# Designing a minibinder for a Nup54 alpha-helical domain protein

The target is the Nucleoporin Nup54 alpha-helical domain-containing protein from Aureobasidium.

Target sequence: MPAGDSSDPSTEPVAAESELSIAQMLQAIRRQDTENQRIVNSINLLLEAWQLAVFRLNTLKRRLEAWHPGELDAENVDLDHLARLTRVVQADKYEGDLLSAIMRRIRRLSGTVDELEQLAVKLKTKARADGDSEVRDFAQETEDRMKECHMEAKRITEQIITQREEIMDGL

Starting binder sequence: MSKKEEVKELIELLEELVERLEEVKEVLEESEDEVEFSEETMEKIKEAFEGVFETLDKLEIILAKLGIGGDYEFLAALARRLRR

All the structures described here, and every gain, loss or lack of change in binding, are computational estimates rather than measurements.

## 1. L17A, L56R and D57W

True or false: the candidate with L17A, L56R and D57W binds about as well as the starting design?

False; it is predicted to bind far worse, so the starting design remains the running best. Originally, binder Leu17 in helix 1 rests against target Leu57 and Val89. In helix 2, binder Leu56 lies against target Arg56, with which binder Asp57 forms a salt bridge. The candidate cannot be placed reliably on the target, so its contacts are unknown. Removing an acid and adding a positive charge beside that arginine could be costly, as could shrinking position 17.

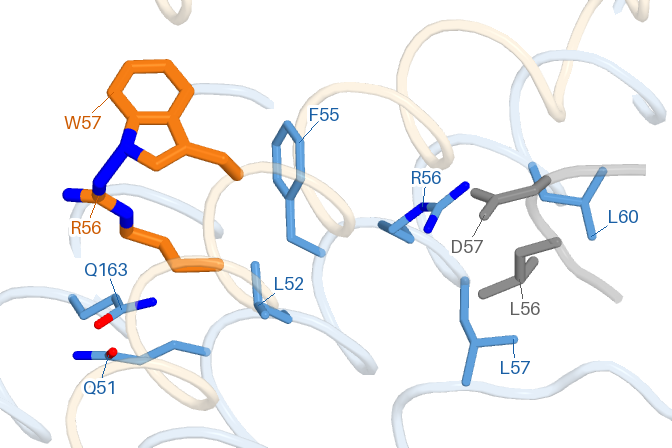
L56R and D57W are overlaid on the earlier pose, with old side chains gray, new ones orange and target residues, including Phe55, Arg56 and Leu57, blue. Each close-up shows one of several predicted models, with close polar atoms joined by dashes; the text goes by what most predictions agree on, which may be fewer bonds.

## 2. E30V, S31G and E36D

Would E30V, S31G and E36D hurt how the binder sticks to the target?

No, they are predicted to have no real effect, and the running best stands. Binder position 30 in helix 1 has no lasting target contact either way. Gly31 loses the backbone hydrogen bond to target Arg105. In the binder's loop, Asp36 gives up packing with target Glu35, Arg38 and Ile39, but also escapes the like charge of Glu35, which may offset the losses.

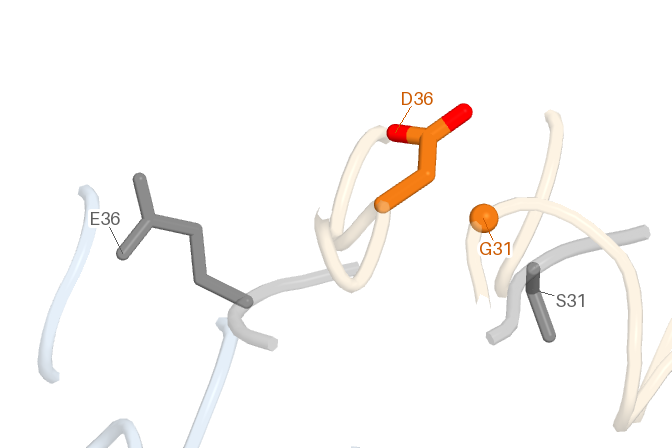
E36D and S31G are shown with the old binder laid onto the new pose and no target residue near enough to draw.

## 3. M42Q

Would ordering M42Q give you a better binder than the running best?

No, an equivalent one is expected, and the mutation is not kept. Binder Met42 in helix 2 touches target Asn41 and Leu45. Glutamine, similar in length but polar, retains only Leu45, which binder Phe37 now also reaches. The contact with target Asn41 appears dispensable in this setting.

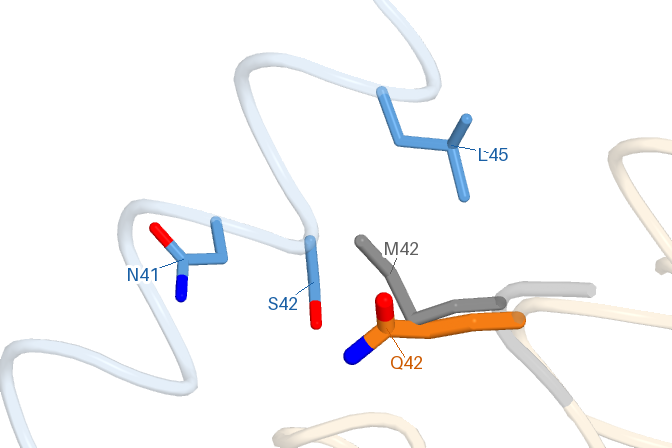
M42Q is shown beside target Asn41, Ser42 and Leu45.

## 4. L21F, M42K and I45V

What outcome would you predict for complex formation with L21F, M42K and I45V?

It is predicted to be disfavoured, so the candidate is dropped. Binder Phe21 in helix 1 keeps leucine's partners, target Leu57 and Tyr94. Binder Lys42 and Val45 still touch target Leu45, though position 42 loses target Asn41. Elsewhere, binder Leu10 and Leu14 leave target Leu64, and binder Leu17 leaves target Leu57. The bulkier ring may disturb how helix 1 sits, but its effect cannot be separated from the other two.

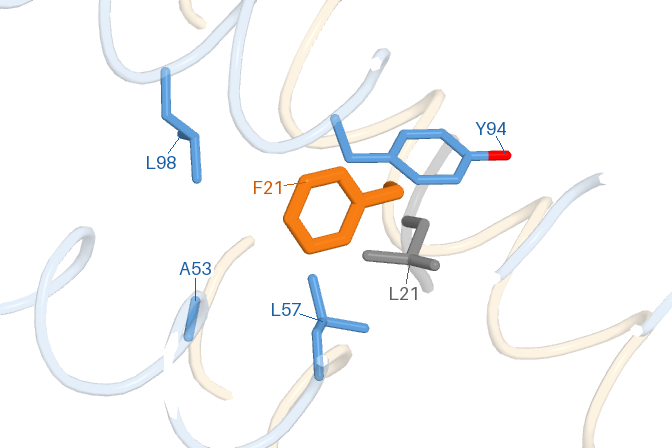
L21F is shown among target Ala53, Leu57, Tyr94 and Leu98.

## 5. E15W, L17H and E34Q

What consequence do E15W, L17H and E34Q have for binding?

Essentially none is predicted, and none of them is carried forward. In helix 1, binder Trp15 stays against target Leu85 but forfeits glutamate's hydrogen bond to target His81. Binder His17 keeps target Val89 and exchanges target Leu57 for Leu60. In the loop, binder Gln34 preserves the hydrogen bond to target Arg105, which uses the backbone and so needs no acidic side chain.

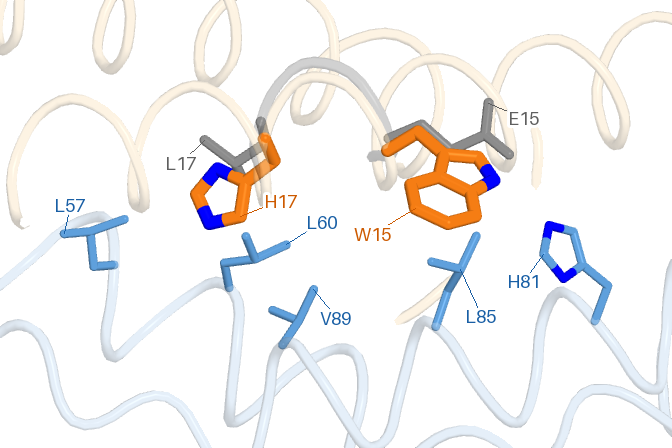
L17H and E15W are shown with target Leu57, Leu60, His81, Leu85 and Val89.

## 6. L17P

Does L17P improve binding to the target?

No, it makes predicted binding worse, and leucine stays. Binder Leu17 fits against target Leu57 and Val89, whereas proline only grazes Leu57. Binder Leu10 also loses target Leu64. Proline lacks the backbone NH needed for helical hydrogen bonding, so strain in helix 1 may add to the cost of lost hydrophobic packing.

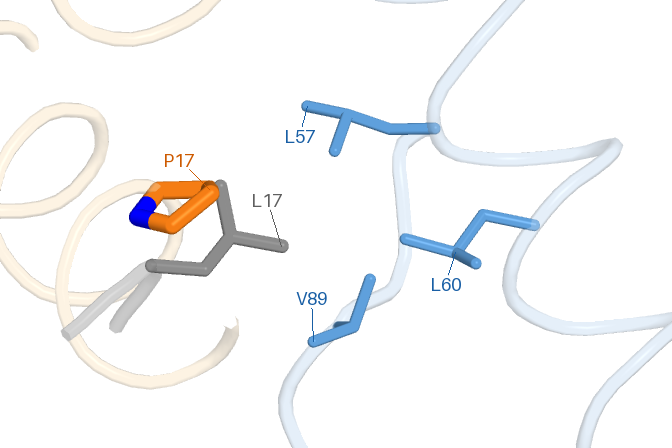
L17P is shown near target Leu57, Leu60 and Val89.

## 7. K25A, D57K and E60D

True or false: the candidate with K25A, D57K and E60D binds about as well as the running best?

False; it binds worse in the model and is set aside. Binder Ala25 in helix 1 removes a positive charge near target Lys93. In helix 2, binder Asp60 forms salt bridges with target Arg56 and Arg63, where glutamate paired only with Arg63. Both changes look reasonable, so suspicion falls on binder Lys57, which replaces a salt bridge to target Arg56 with a like charge that scarcely reaches it.

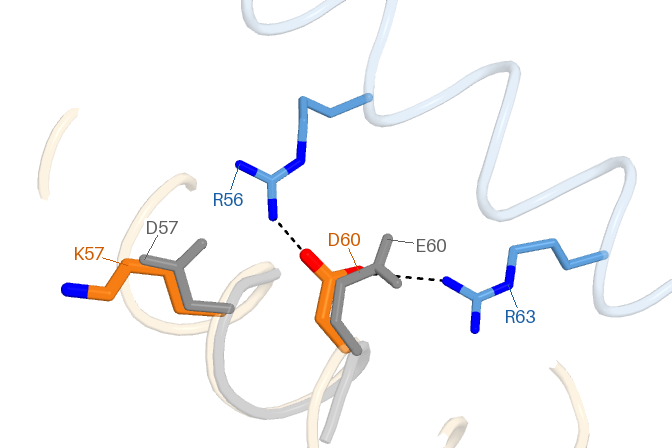
E60D and D57K are shown with target Arg56 and Arg63.

## 8. V35P

Would V35P hurt the binder's hold on the target?

No, the prediction shows no real effect, and valine is retained. Binder Val35 in the loop contacts target Ile39 and Arg108 and makes a backbone hydrogen bond to target Arg105. Proline keeps only the Arg108 contact. A new salt bridge between binder Glu32 and target Arg104 may compensate.

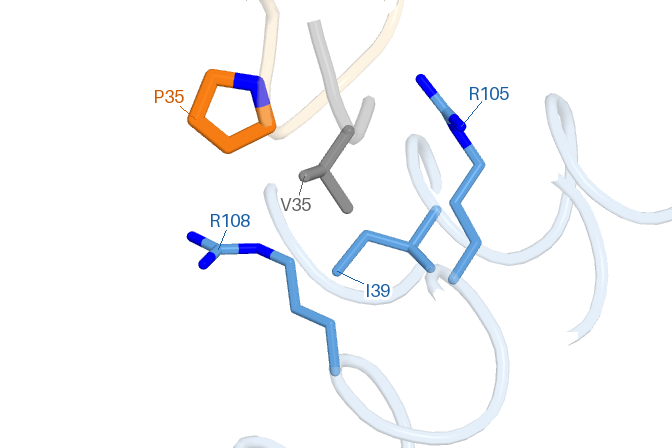
V35P is shown with target Ile39, Arg105 and Arg108.

## 9. L14I

Would choosing L14I give you a better binder than you have now?

No, the two are computed to be equivalent, so the running best is unchanged. Binder Leu14 in helix 1 spans target Leu64 and Leu85, while isoleucine, branched closer to the backbone, reaches only Leu85. Keeping a hydrophobic side chain of the same size may be enough, although a salt bridge also appears between binder Arg81 and target Glu166.

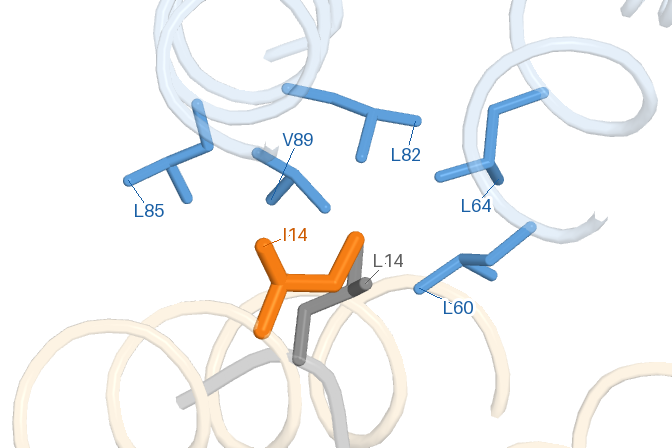
L14I is shown among target Leu60, Leu64, Leu82, Leu85 and Val89.

## 10. K25D, F53Y and D57Q

How do you expect K25D, F53Y and D57Q to affect complex formation?

It is predicted to be disfavoured, and the mutations are discarded. Binder Asp25 turns the repulsion with target Lys93 into a salt bridge, but sits near the like charge of target Asp97. In helix 2, binder Tyr53 keeps target Leu52, loses Ala53 and hydrogen bonds to the backbone of target Ala49. Binder Gln57 loses the salt bridge to target Arg56. All three candidates so far that replace Asp57 fare worse, which suggests it matters, though none changes it alone.

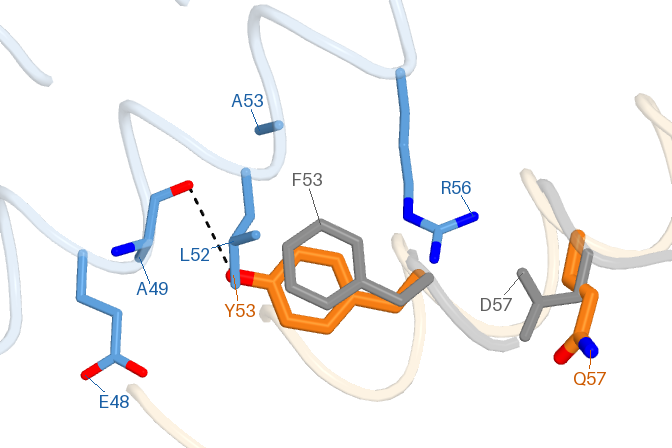
F53Y and D57Q are shown with target Glu48, Ala49, Leu52, Ala53 and Arg56.

## 11. E34L

What does E34L do to binding?

Predicted binding is unchanged, and the mutation is not adopted. Binder Glu34 makes a backbone hydrogen bond to target Arg105, whereas leucine finds no stable partner. Binder Glu32 again forms a salt bridge with target Arg104, hinting that this stretch can trade one arginine contact for another.

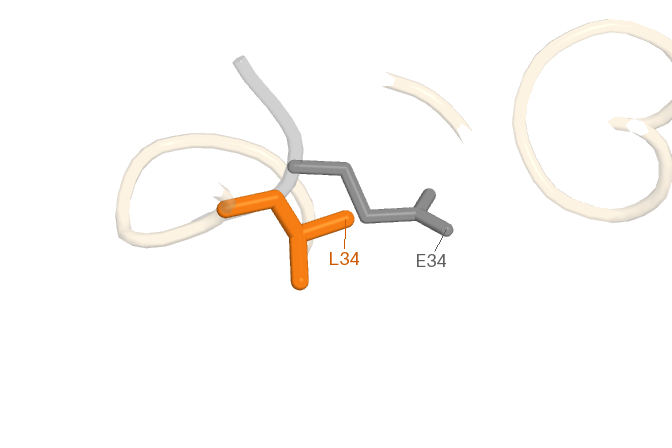
E34L is shown with no target residue close enough to draw.

## 12. K3Q, L17Y and E60R

Do K3Q, L17Y and E60R improve binding?

No, they make predicted binding far worse and are rejected. Binder Gln3 in helix 1 settles against target Leu72, which lysine only brushes. Binder Tyr17 retains target Leu57 and Val89, but binder Leu10 loses target Leu64 and binder Leu21 loses target Leu57, perhaps because the ring crowds the interface. Binder Arg60 abolishes the salt bridge to target Arg63 and brings a positive charge to a positive patch. Crowding, repulsion or both could explain the drop.

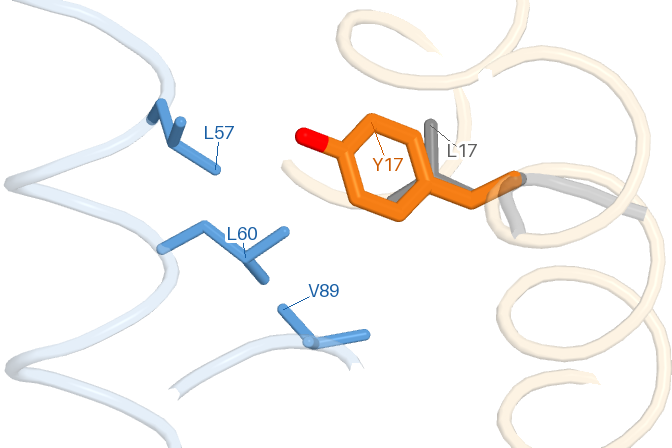
L17Y is shown beside target Leu57, Leu60 and Val89.

## 13. L17I

True or false: the L17I candidate and the running best bind about equally?

True, according to the prediction, so leucine stays. Binder Ile17 makes only glancing contact with target Leu57 and Val89, both of which leucine packs against. Close packing here therefore seems optional, and the penalty for proline more likely reflects its effect on the helix.

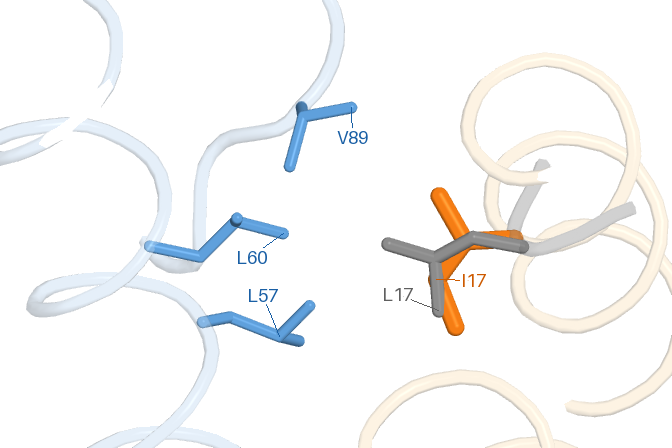
L17I is shown with target Leu57, Leu60 and Val89.

## 14. M42Y

Would M42Y hurt how the binder sticks to the target?

No, it is predicted to help, and this candidate becomes the running best. Binder Tyr42 keeps methionine's contacts with target Asn41 and Leu45 and adds target Ser42. A broad ring with a polar hydroxyl plausibly suits this partly polar, partly hydrophobic surface. The flexible glutamine and lysine tried here reach only Leu45.

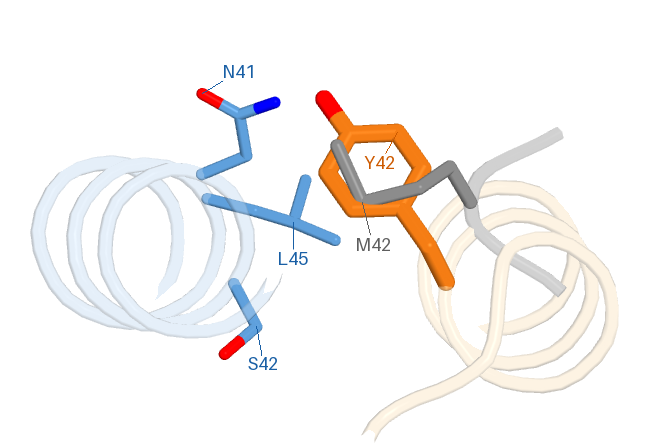
M42Y is shown against target Asn41, Ser42 and Leu45.

## 15. V35P

Would ordering V35P, now on top of M42Y, give you a better binder?

No, a worse one is expected, so the running best keeps valine. In that design, binder Val35 makes a backbone hydrogen bond to target Arg108. Proline loses it and only skims target Ile39 and Arg108. The same mutation is neutral in candidate 8, where it retains packing and a nearby salt bridge forms. Neither happens here, suggesting that its effect depends on how the surrounding loop sits.

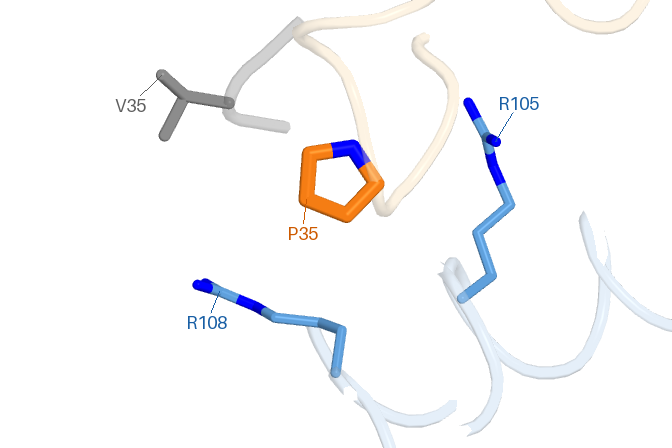
V35P is shown near target Arg105 and Arg108, with the old binder laid onto the new pose.

## 16. E36G, L63M and L82F

What outcome would you predict for complex formation with E36G, L63M and L82F?

It is predicted to be favoured, and all three join M42Y in the running best. In helix 2, binder Leu63 touches only target Arg63, while the longer methionine also reaches target Leu60 and Leu64. In helix 3, binder Leu82 hardly meets target Gln51, whereas phenylalanine lies against target Phe55 and Gln163.

Binder Gly36 swaps a faint contact with target Arg108 for faint ones with Arg38, Ile39 and Ser42, and binder Ser31 and Glu34 gain backbone hydrogen bonds to target Arg105. Added hydrophobic packing and a more flexible loop could both contribute, but no single mutation can be credited.

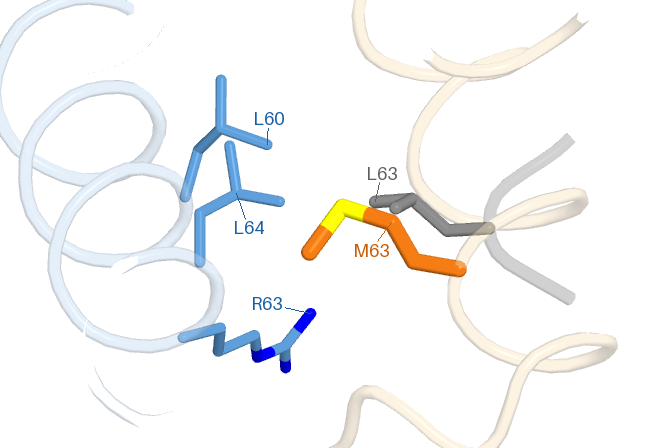
L63M is shown with target Leu60, Arg63 and Leu64.

## 17. V35T

What consequence does V35T have for binding?

None is predicted, and it is not carried forward. Binder Thr35, shaped much like valine, keeps the packing with target Ile39 and Arg108 and the backbone hydrogen bond to target Arg105. It adds a hydrogen bond to Arg108 but loses packing with Arg105. The new bond may do little more than replace bonds to water.

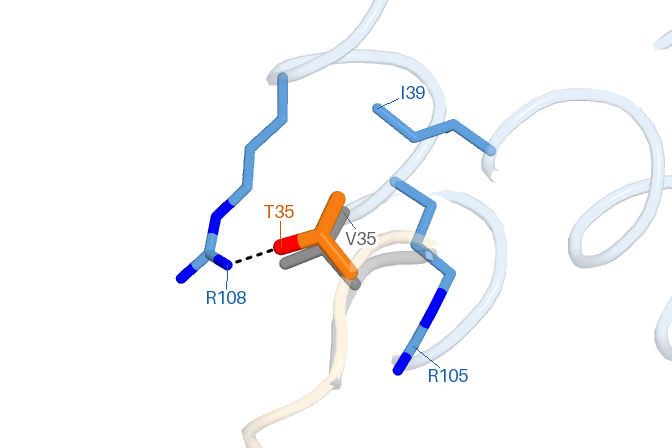
V35T is shown with target Ile39, Arg105 and Arg108.

## What this target wants from a binder

The best design overall is candidate 16, which carries E36G, M42Y, L63M and L82F and is predicted to bind better than the start.

Final binder sequence: MSKKEEVKELIELLEELVERLEEVKEVLEESEDEVGFSEETYEKIKEAFEGVFETLDKLEIIMAKLGIGGDYEFLAALARRFRR

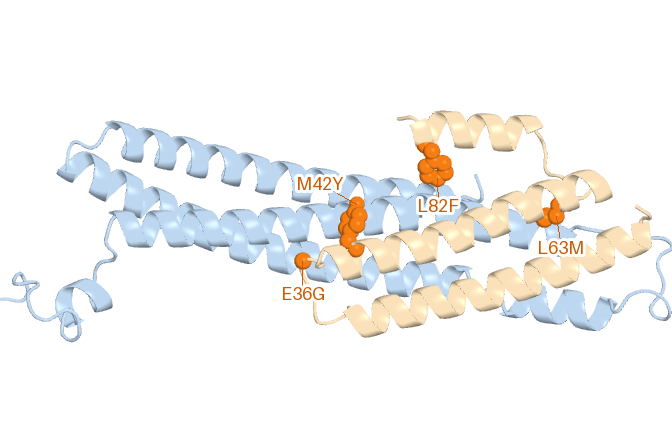
The whole final complex is shown with the target pale blue, the binder pale orange and the side chains that differ from the start as orange spheres.

The predictions favour a long hydrophobic interface. On binder helix 1, Leu10, Ile11, Leu14, Leu17, Val18 and Leu21 cover target Leu57, Leu64, Leu82, Leu85, Val88 and Tyr94. Binder Phe37, Ile45, Phe49 and Phe53 line the target helix from Ser42 to Ala53. Isoleucine is tolerated at binder position 14 or 17, without benefit.

Tyrosine at binder position 42, over target Asn41 and Leu45, gives the only predicted gain traced to one mutation. Three more binder residues are favoured as a set: flexible Gly36, long hydrophobic Met63 beside target Leu60 and Leu64, and aromatic Phe82 beside target Phe55.

The predictions also favour acids at binder positions 57 and 60, facing target Arg56 and Arg63, and argue against positive charges at binder positions 56, 57 and 60. This evidence comes from combined mutations, as does the case against tyrosine at binder position 17 and phenylalanine at 21. Proline is disfavoured on its own at position 17, and at position 35 once Tyr42 is present. At position 35, the predictions favour a small branched residue, valine or threonine, against target Ile39 and Arg108, with the loop backbone free to hydrogen bond to target Arg105.